Side-chain replacements in a minibinder against the Sphingopyxis DnaA helix-turn-helix

The target was the DnaA protein helix-turn-helix from Sphingopyxis.

Target sequence: MQVASPPSQSPADGRAPSLGALLVKIASAYFNVGDEKDLFRSGRMPCVCRARWAVAMVLYSDIGWGKKRIAKFLIKDKKAIHHGLKRARALYQTDPQFFAGVELLRKEVFL

Starting binder sequence: MPEELSDAEAAERLERRREEMRRLFREQERIVEEGVRSGTFGSEEELRRLRELHAAMDRAAERAIRRLRELAAQ

A model of the two together, with the target as the first chain:
Amino acid sequence: MQVASPPSQSPADGRAPSLGALLVKIASAYFNVGDEKDLFRSGRMPCVCRARWAVAMVLYSDIGWGKKRIAKFLIKDKKAIHHGLKRARALYQTDPQFFAGVELLRKEVFL
Amino acid sequence: MPEELSDAEAAERLERRREEMRRLFREQERIVEEGVRSGTFGSEEELRRLRELHAAMDRAAERAIRRLRELAAQ
């Protein structure tokens, strides 16, 4: 399970308006980000970037948000989301801590 | 009304999720163990990897919960 399927459906039906916030909070805690609001800022701290891209990956690959919607949510441009998703896919395959974080987030979505 | 969870509420939610995950992990492991034992499904290597995955996910949940509780205490 190294590459997520393209998002084509969302299990959430507009009844999860806080799903993004939930993912941000859990990812921030897991990756030891001091201030979860940093995920919405321009900082480049590694822990912040890892948390942000884990959230973006789950939103894109599992929830089915388009890159434009993710960009709006994370207050990033679409190009940054594109590059972040590429980075996330690489980390998912090579970094066990990142892999476990993404899987934890996915369980919140699907369990 | 969508609500942002407090750190304490998120910790409590994740604690409940962790317990649900543990129950599911034990059941999945039992099923694969029986399949391997009976020779009908799975392999020892697949079972070992499943256990490793479940342990890693439990540690990930524990790490997130611990951090959320630390933040809630600030």
């Amino acid at each position: 399970m190294q590459v997520a399927s393209p998002p084509s459906q969302s299990p959430a039906d507009g009844r999860a308006p806080s799903l993004g916030a939930l993912l941000v909070k859990i990812a921030s805690a897991y990756f030891n980000v001091g201030d979860e609001k940093d995920l919405f800022r321009s900082g480049r701290m590694p822990c912040v970037c890892r948390a942000r891209w884990a959230v973006a990956m789950v939103l894109y690959s599992d929830i089915g948000w388009g890159k434009k919607r993710i960009a709006k949510f994370l207050i990033k441009d679409k190009k940054a989301i594109h590059h972040g998703l590429k980075r996330a896919r690489a980390l998912y395959q090579t970094d066990p801590q990142f892999f476990a974080g993404v899987e934890l987030l996915r369980k919140e979505v699907f369990l | 009304m969508p609500e942002e969870l407090s750190d304490a509420e998120a910790a409590e939610r994740l604690e409940r999720r962790r317990e649900e995950m543990r129950r599911l992990f034990r059941e999945q492991e039992r099923i694969v163990e029986e399949g391997v034992r009976s020779g009908t499904f799975g392999s020892e290597e697949e079972l070992r990897r499943l256990r490793e995955l479940h342990a890693a996910m439990d540690r990930a949940a524990e790490r997130a919960i611990r951090r959320l509780r630390e933040l809630a205490a600030q």

All structures and binding outcomes described here were predicted by computation, and none was measured.

(1) E4Q was flagged for a large predicted loss of affinity. Glu4, in the binder's N-terminal loop, had formed a salt bridge with target Lys37 while lying near the like charge of target Glu36. With neutral glutamine, the binder could not be placed reliably, suggesting that the attraction had outweighed the repulsion.

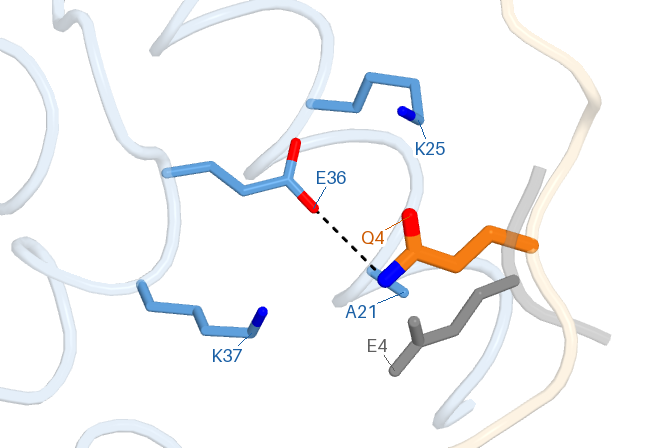
E4Q is shown with target Ala21, Lys25, Glu36 and Lys37, with the old side chain gray, the new one orange and target residues blue. In every panel, a dashed line is a polar contact in that particular model; the description keeps to bonds found in a majority of the models.

(2) Weaker binding was computed for E20F. Glu20, in binder helix 1, had only grazed target Leu111, whereas phenylalanine packed against it. An added hydrophobic contact would ordinarily help, so the contacts did not explain the loss.

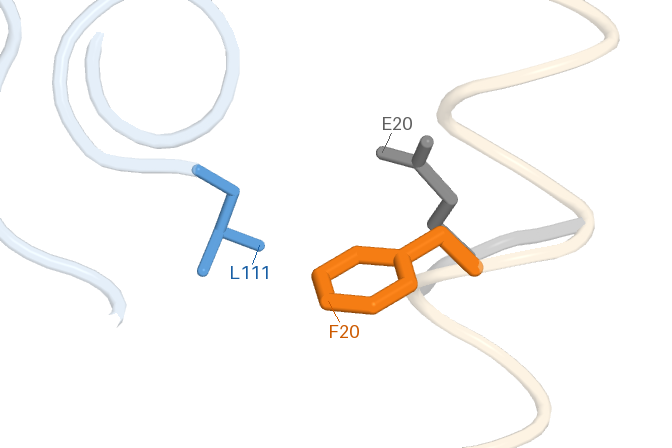
E20F is shown beside target Leu111.

(3) The predicted change in binding for A60R was a large decrease. Ala60, in binder helix 2, had nestled against target Tyr30, Ala100 and Leu104, and the mutant gave no dependable binding mode. A long, charged side chain probably could not fit a largely nonpolar site that suited a methyl group.

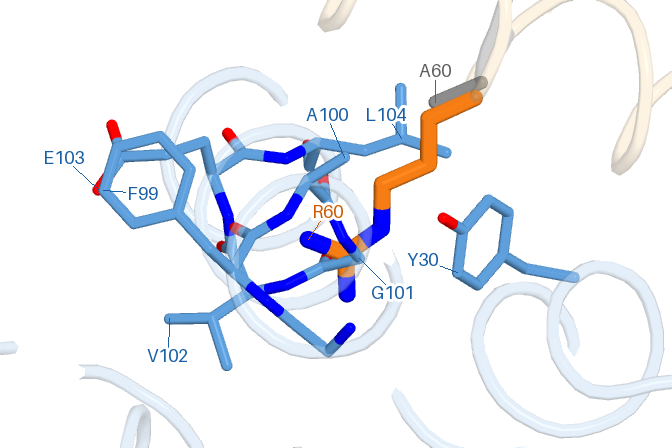
A60R is laid onto the parent's pose, among target residues including Tyr30, Ala100 and Leu104.

(4) The L14N form of the binder was predicted to grip the target far less tightly. Leu14 in helix 1 had packed against target Ile26, but with asparagine the arrangement of the complex became uncertain. The polar amide was presumably a poor partner for this hydrophobic surface.

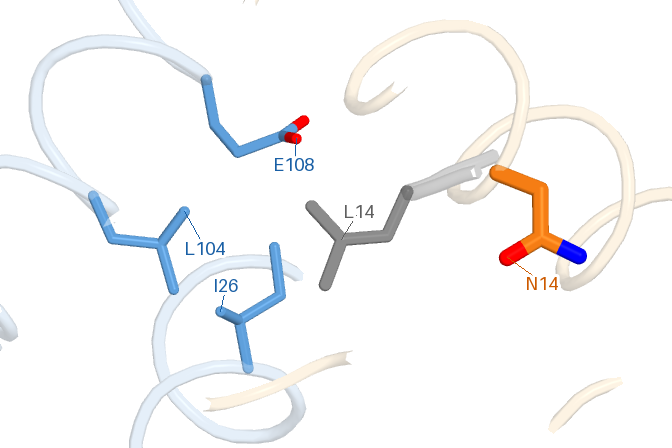
L14N is laid onto the parent's pose, with target Ile26, Leu104 and Glu108.

(5) With A56I, modelled target engagement improved relative to the parent sequence. Both alanine and isoleucine at this helix 2 position made only marginal contact with target Ala100. The larger nonpolar side chain may have covered the edge of the interface better, although the contacts showed no clear cause. A56I was carried forward.

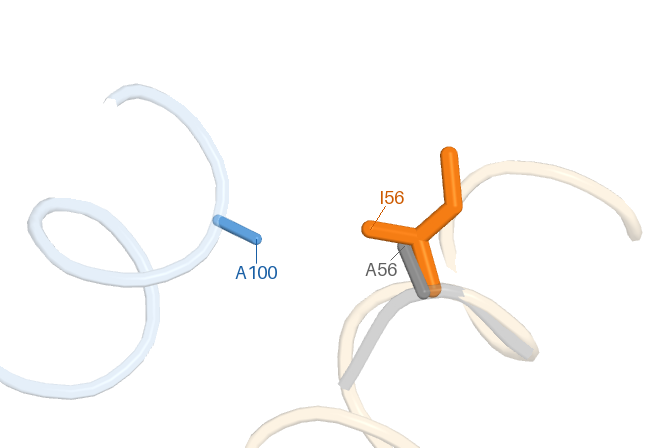
A56I is shown beside target Ala100.

(6) The predicted consequence of E20V with L24H was strengthened binding. In helix 1, Val20 kept the packing against target Leu111 that Glu20 made in the current parent, and His24 settled against the same residue, which Leu24 had only brushed. Binder Arg17 also gained a hydrogen bond to the backbone of target Lys107. Leu111 may have been better enclosed, but neither replacement was tested alone. Both joined A56I in the parent sequence.

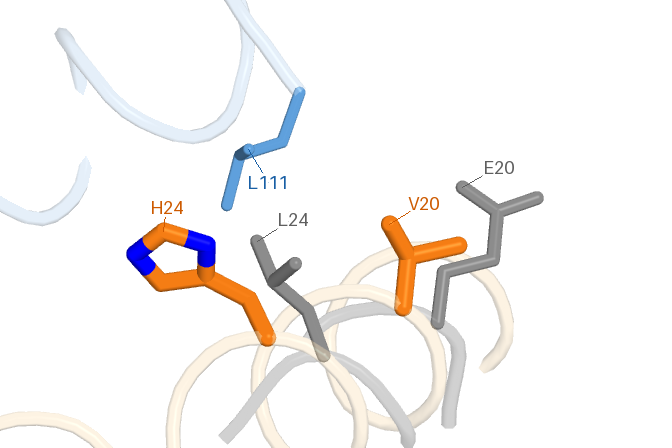
E20V and L24H are shown with target Leu111.

(7) E3F with R13Q was flagged for a large predicted loss of affinity. In the binder's loop, position 3 exchanged faint contacts with target Gly14 through Pro17 for one with Ala21. In helix 1, Gln13 lost the salt bridge to target Glu108 and most of the packing on target Leu22. Binder Arg17 lost its bond to the target Lys107 backbone, and binder Asp7 approached the like charge of target Glu36. The loss could not be assigned to either replacement.

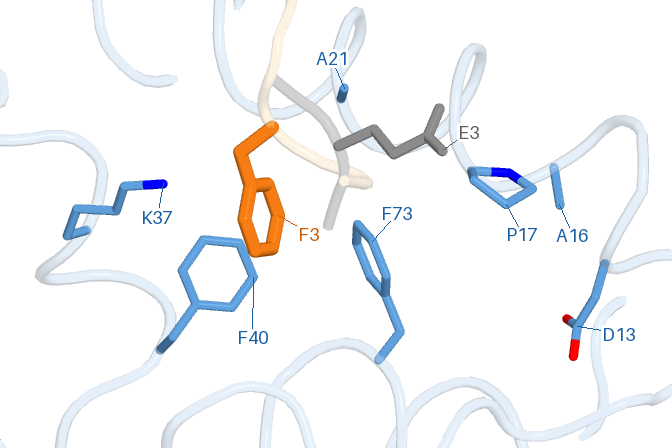
E3F is shown with target residues including Ala16, Pro17 and Ala21.

(8) Essentially unaltered binding was computed for L5M. This loop residue kept its packing on target Pro17 and its backbone hydrogen bond to target Lys25, and methionine also reached target Leu22. Binder Asp7 again lay near target Glu36, which may have offset the added contact. The parent sequence kept Leu5.

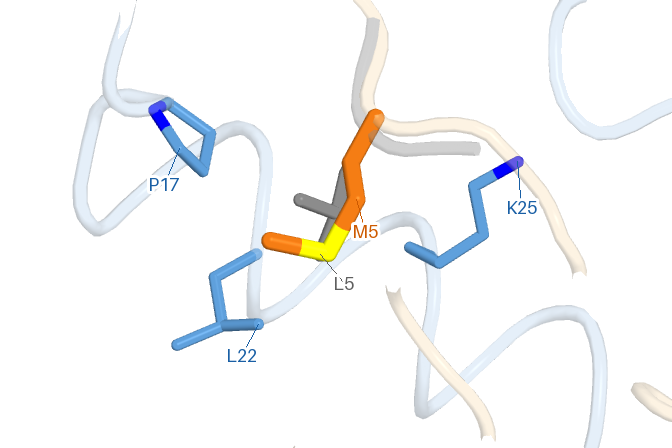
L5M is shown with target Pro17, Leu22 and Lys25.

(9) The predicted change in binding for F25H was a decrease. Binder Phe25, in helix 1, had rested against target Lys107, which histidine scarcely reached, and binder Met21 lost its packing on target Leu111. The smaller, more polar ring probably made a poorer cover for the hydrocarbon part of the lysine side chain.

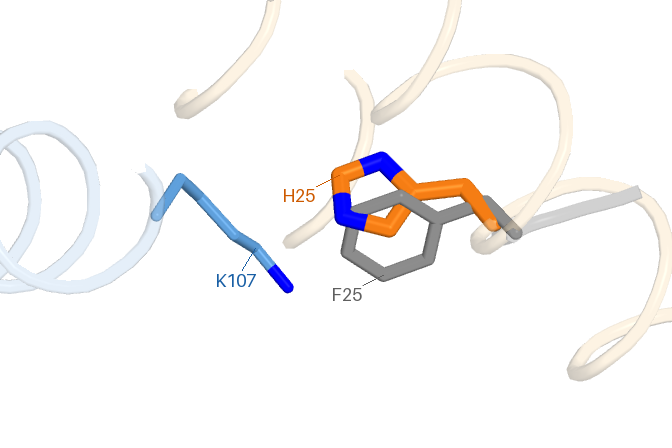
F25H is shown beside target Lys107.

(10) The L68V mutant was expected to hold the target far less tightly. Leu68 in helix 2 had packed against target Lys25 and Ala29, and no reliable complex emerged with valine. Although still hydrophobic, valine is shorter and less favorable in a helix, and either property could have mattered.

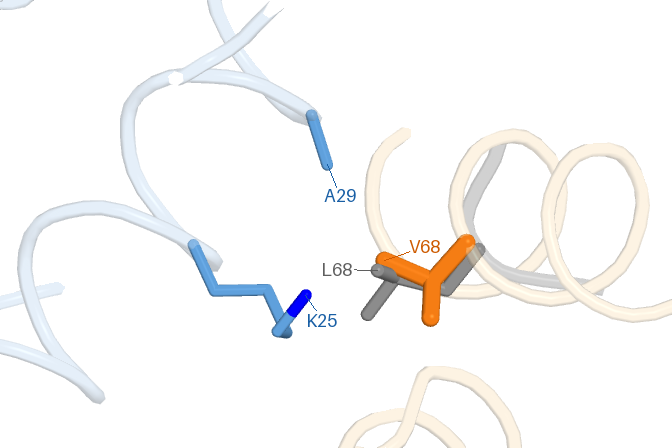
L68V is shown with target Lys25 and Ala29.

(11) With V20E and E27R, both in helix 1, modelled engagement was reduced. The restored Glu20 hardly met target Leu111, and position 27 made no lasting target contact with either side chain. Binder Met21 and His24 also came away from Leu111, and binder Arg17 lost its bond to the target Lys107 backbone. A charge beside this nonpolar cluster may have loosened it, though an effect of E27R could not be excluded.

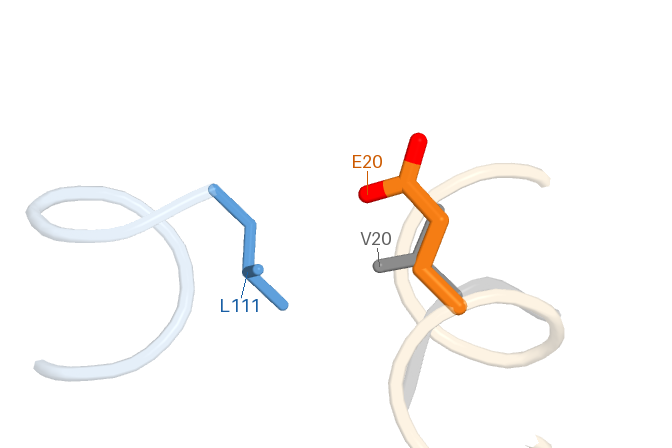
V20E is shown beside target Leu111.

(12) The predicted consequence of E3A was preserved binding. Glu3 had only skimmed target Gly14 through Pro17, and alanine made no persistent contact, while binder Glu4 gained a hydrogen bond to the backbone of target Ser18. The Glu3 side chain thus appeared dispensable, but the replacement was not adopted.

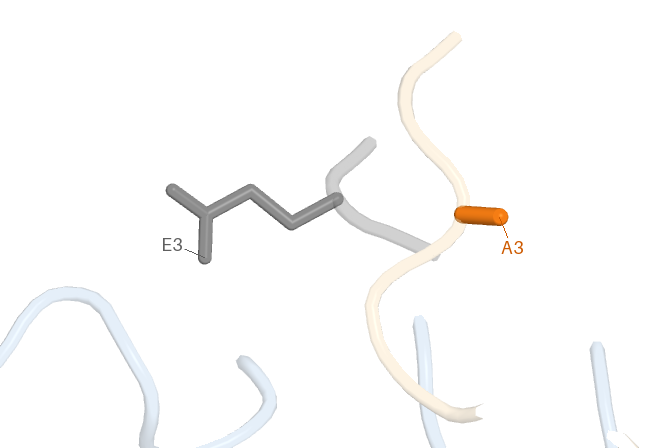
E3A is shown with the old binder laid onto the new pose and no target residue near enough to draw.

(13) V20L was flagged as leaving predicted affinity about the same. Leucine did not maintain the packing that Val20 made from helix 1 onto target Leu111, and binder Arg17 stopped packing against target Glu108. Together with E20F, this suggested that contact between position 20 and Leu111 did not by itself decide the outcome. Val20 was retained.

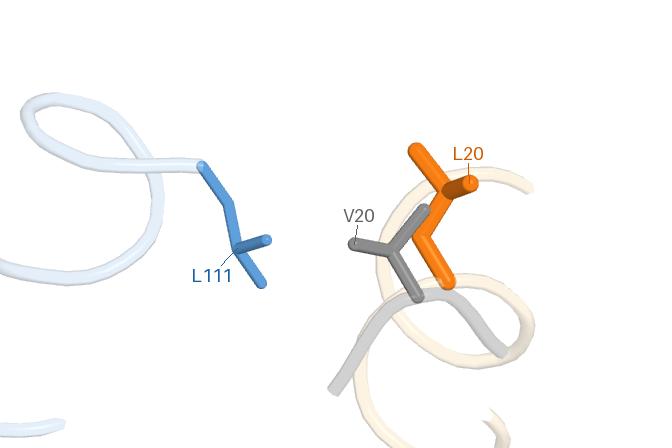
V20L is shown beside target Leu111.

(14) Little change in binding was computed for R13E. The charge reversal in helix 1 removed both the packing on target Leu22 and the salt bridge to target Glu108, and binder His24 no longer packed on target Leu111. Binder Arg17 exchanged hydrogen bonds to the backbones of target Lys107 and Leu111 for one to that of Glu108, perhaps compensating. The Arg13 salt bridge therefore seemed unnecessary, and its loss alone was unlikely to explain mutant 7. R13E was not adopted.

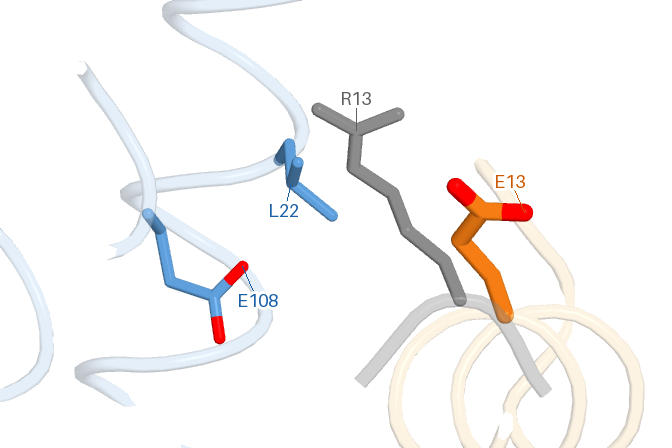
R13E is shown with target Leu22 and Glu108.

(15) The predicted change in binding for E3S with A61G was a decrease. The loop's light contact at position 3 shifted to target Ala21, while position 61 in helix 2 stayed just within reach of target Leu104. These contacts explained little. Glycine may have destabilized the helix, a reading consistent with the tolerance of E3A, but the replacements were not separated.

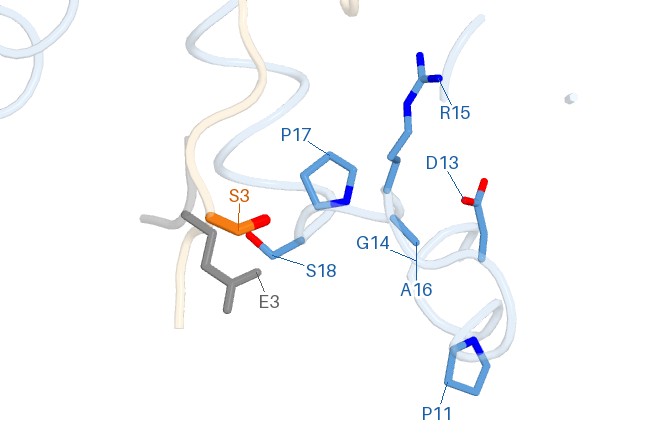
E3S is shown with target Pro11 and Asp13 through Ser18.

(16) The binder carrying P2D and R13E was predicted to grip less tightly. Loop position 2 had no stable target contact before or after, and Glu13 again gave up target Leu22 and Glu108. Binder Arg17 rearranged as in mutant 14, binder Met21 left target Leu111, and binder Asp7 neared target Glu36. Because R13E alone was tolerated, P2D was implicated in this combination, possibly through added negative charge or a more flexible loop.

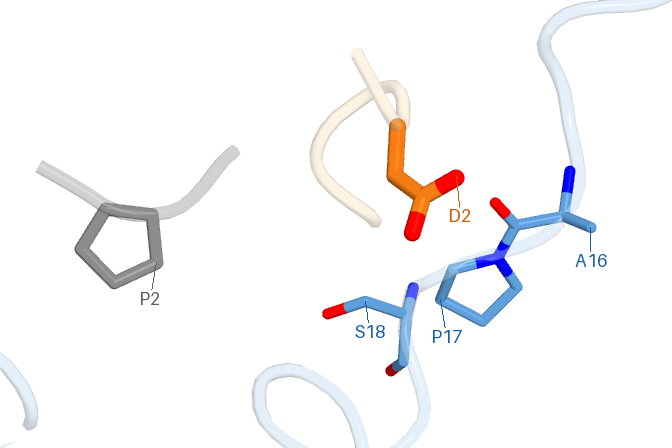
P2D is shown with the old binder laid onto the new pose, near target Ala16, Pro17 and Ser18.

(17) With E3V and A64G, modelled engagement was greatly reduced, and the binder's position became uncertain. Glu3 had made only glancing contacts from the loop, whereas Ala64 in helix 2 had packed against target Tyr30. Losing that methyl group and loosening the helix offered a plausible explanation, although Val3 may also have contributed.

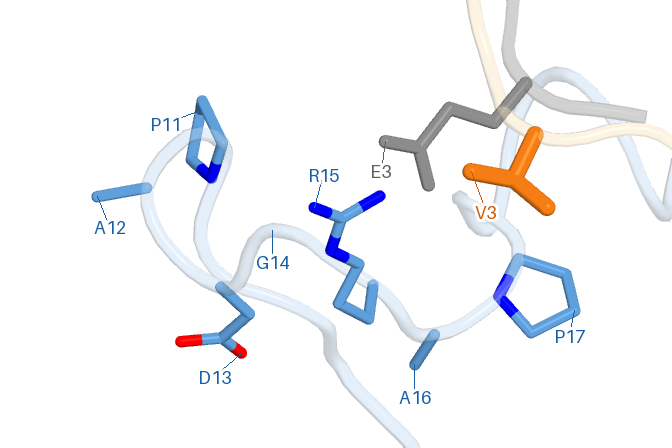
E3V is shown with target Pro11 through Pro17.

(18) The predicted consequence of R13M was strengthened binding. Methionine in helix 1 gave up the salt bridge to target Glu108, kept the packing on target Leu22 and added target Pro17. Binder Arg17 stopped packing on Glu108 and bonded to its backbone instead of those of target Lys107 and Leu111. The same bond exchange had accompanied R13E without benefit, so the wider nonpolar contact was the likelier cause. R13M was carried forward.

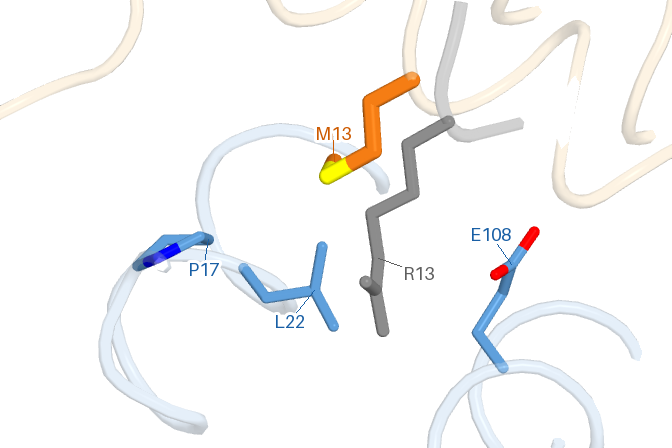
R13M is shown with target Pro17, Leu22 and Glu108.

The best design overall was mutant 18, which combined R13M, E20V, L24H and A56I. It had a confidently modelled interface and was predicted to bind far better than the starting design.

Final binder sequence: MPEELSDAEAAEMLERRREVMRRHFREQERIVEEGVRSGTFGSEEELRRLRELHAIMDRAAERAIRRLRELAAQ

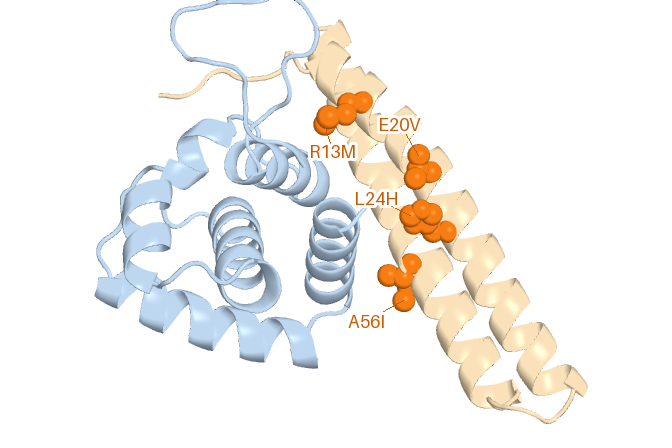
The whole final complex is shown with the target pale blue, the binder pale orange and the side chains that differ from the start as orange spheres.

Overall, the predictions favored a binder that laid closely fitted nonpolar side chains from two helices against the target. In helix 1, these were Met13 on target Pro17 and Leu22, Leu14 on target Ile26, and Phe25 on target Lys107. Val20 and His24 helped as a pair near target Leu111, although His24 was not among the final packing contacts. In helix 2, they were small alanines at positions 60 and 64 against target Tyr30, Ile56 on target Ala100, and the longer Leu68 on target Ala29.

Among polar contacts, the predictions favored an acidic residue at binder position 4, facing target Lys37. Salt bridges from binder Asp7 and Arg17 to target Lys25 and Glu108, respectively, also remained, as did contacts from binder Met21, Leu53, Met57, Arg63 and Arg67, but these positions were never varied. The predictions disfavored a bulky charged residue at binder position 60, more polar residues at 14 and 25, a shorter one at 68, phenylalanine at 20 and, less certainly, glycine within helix 2.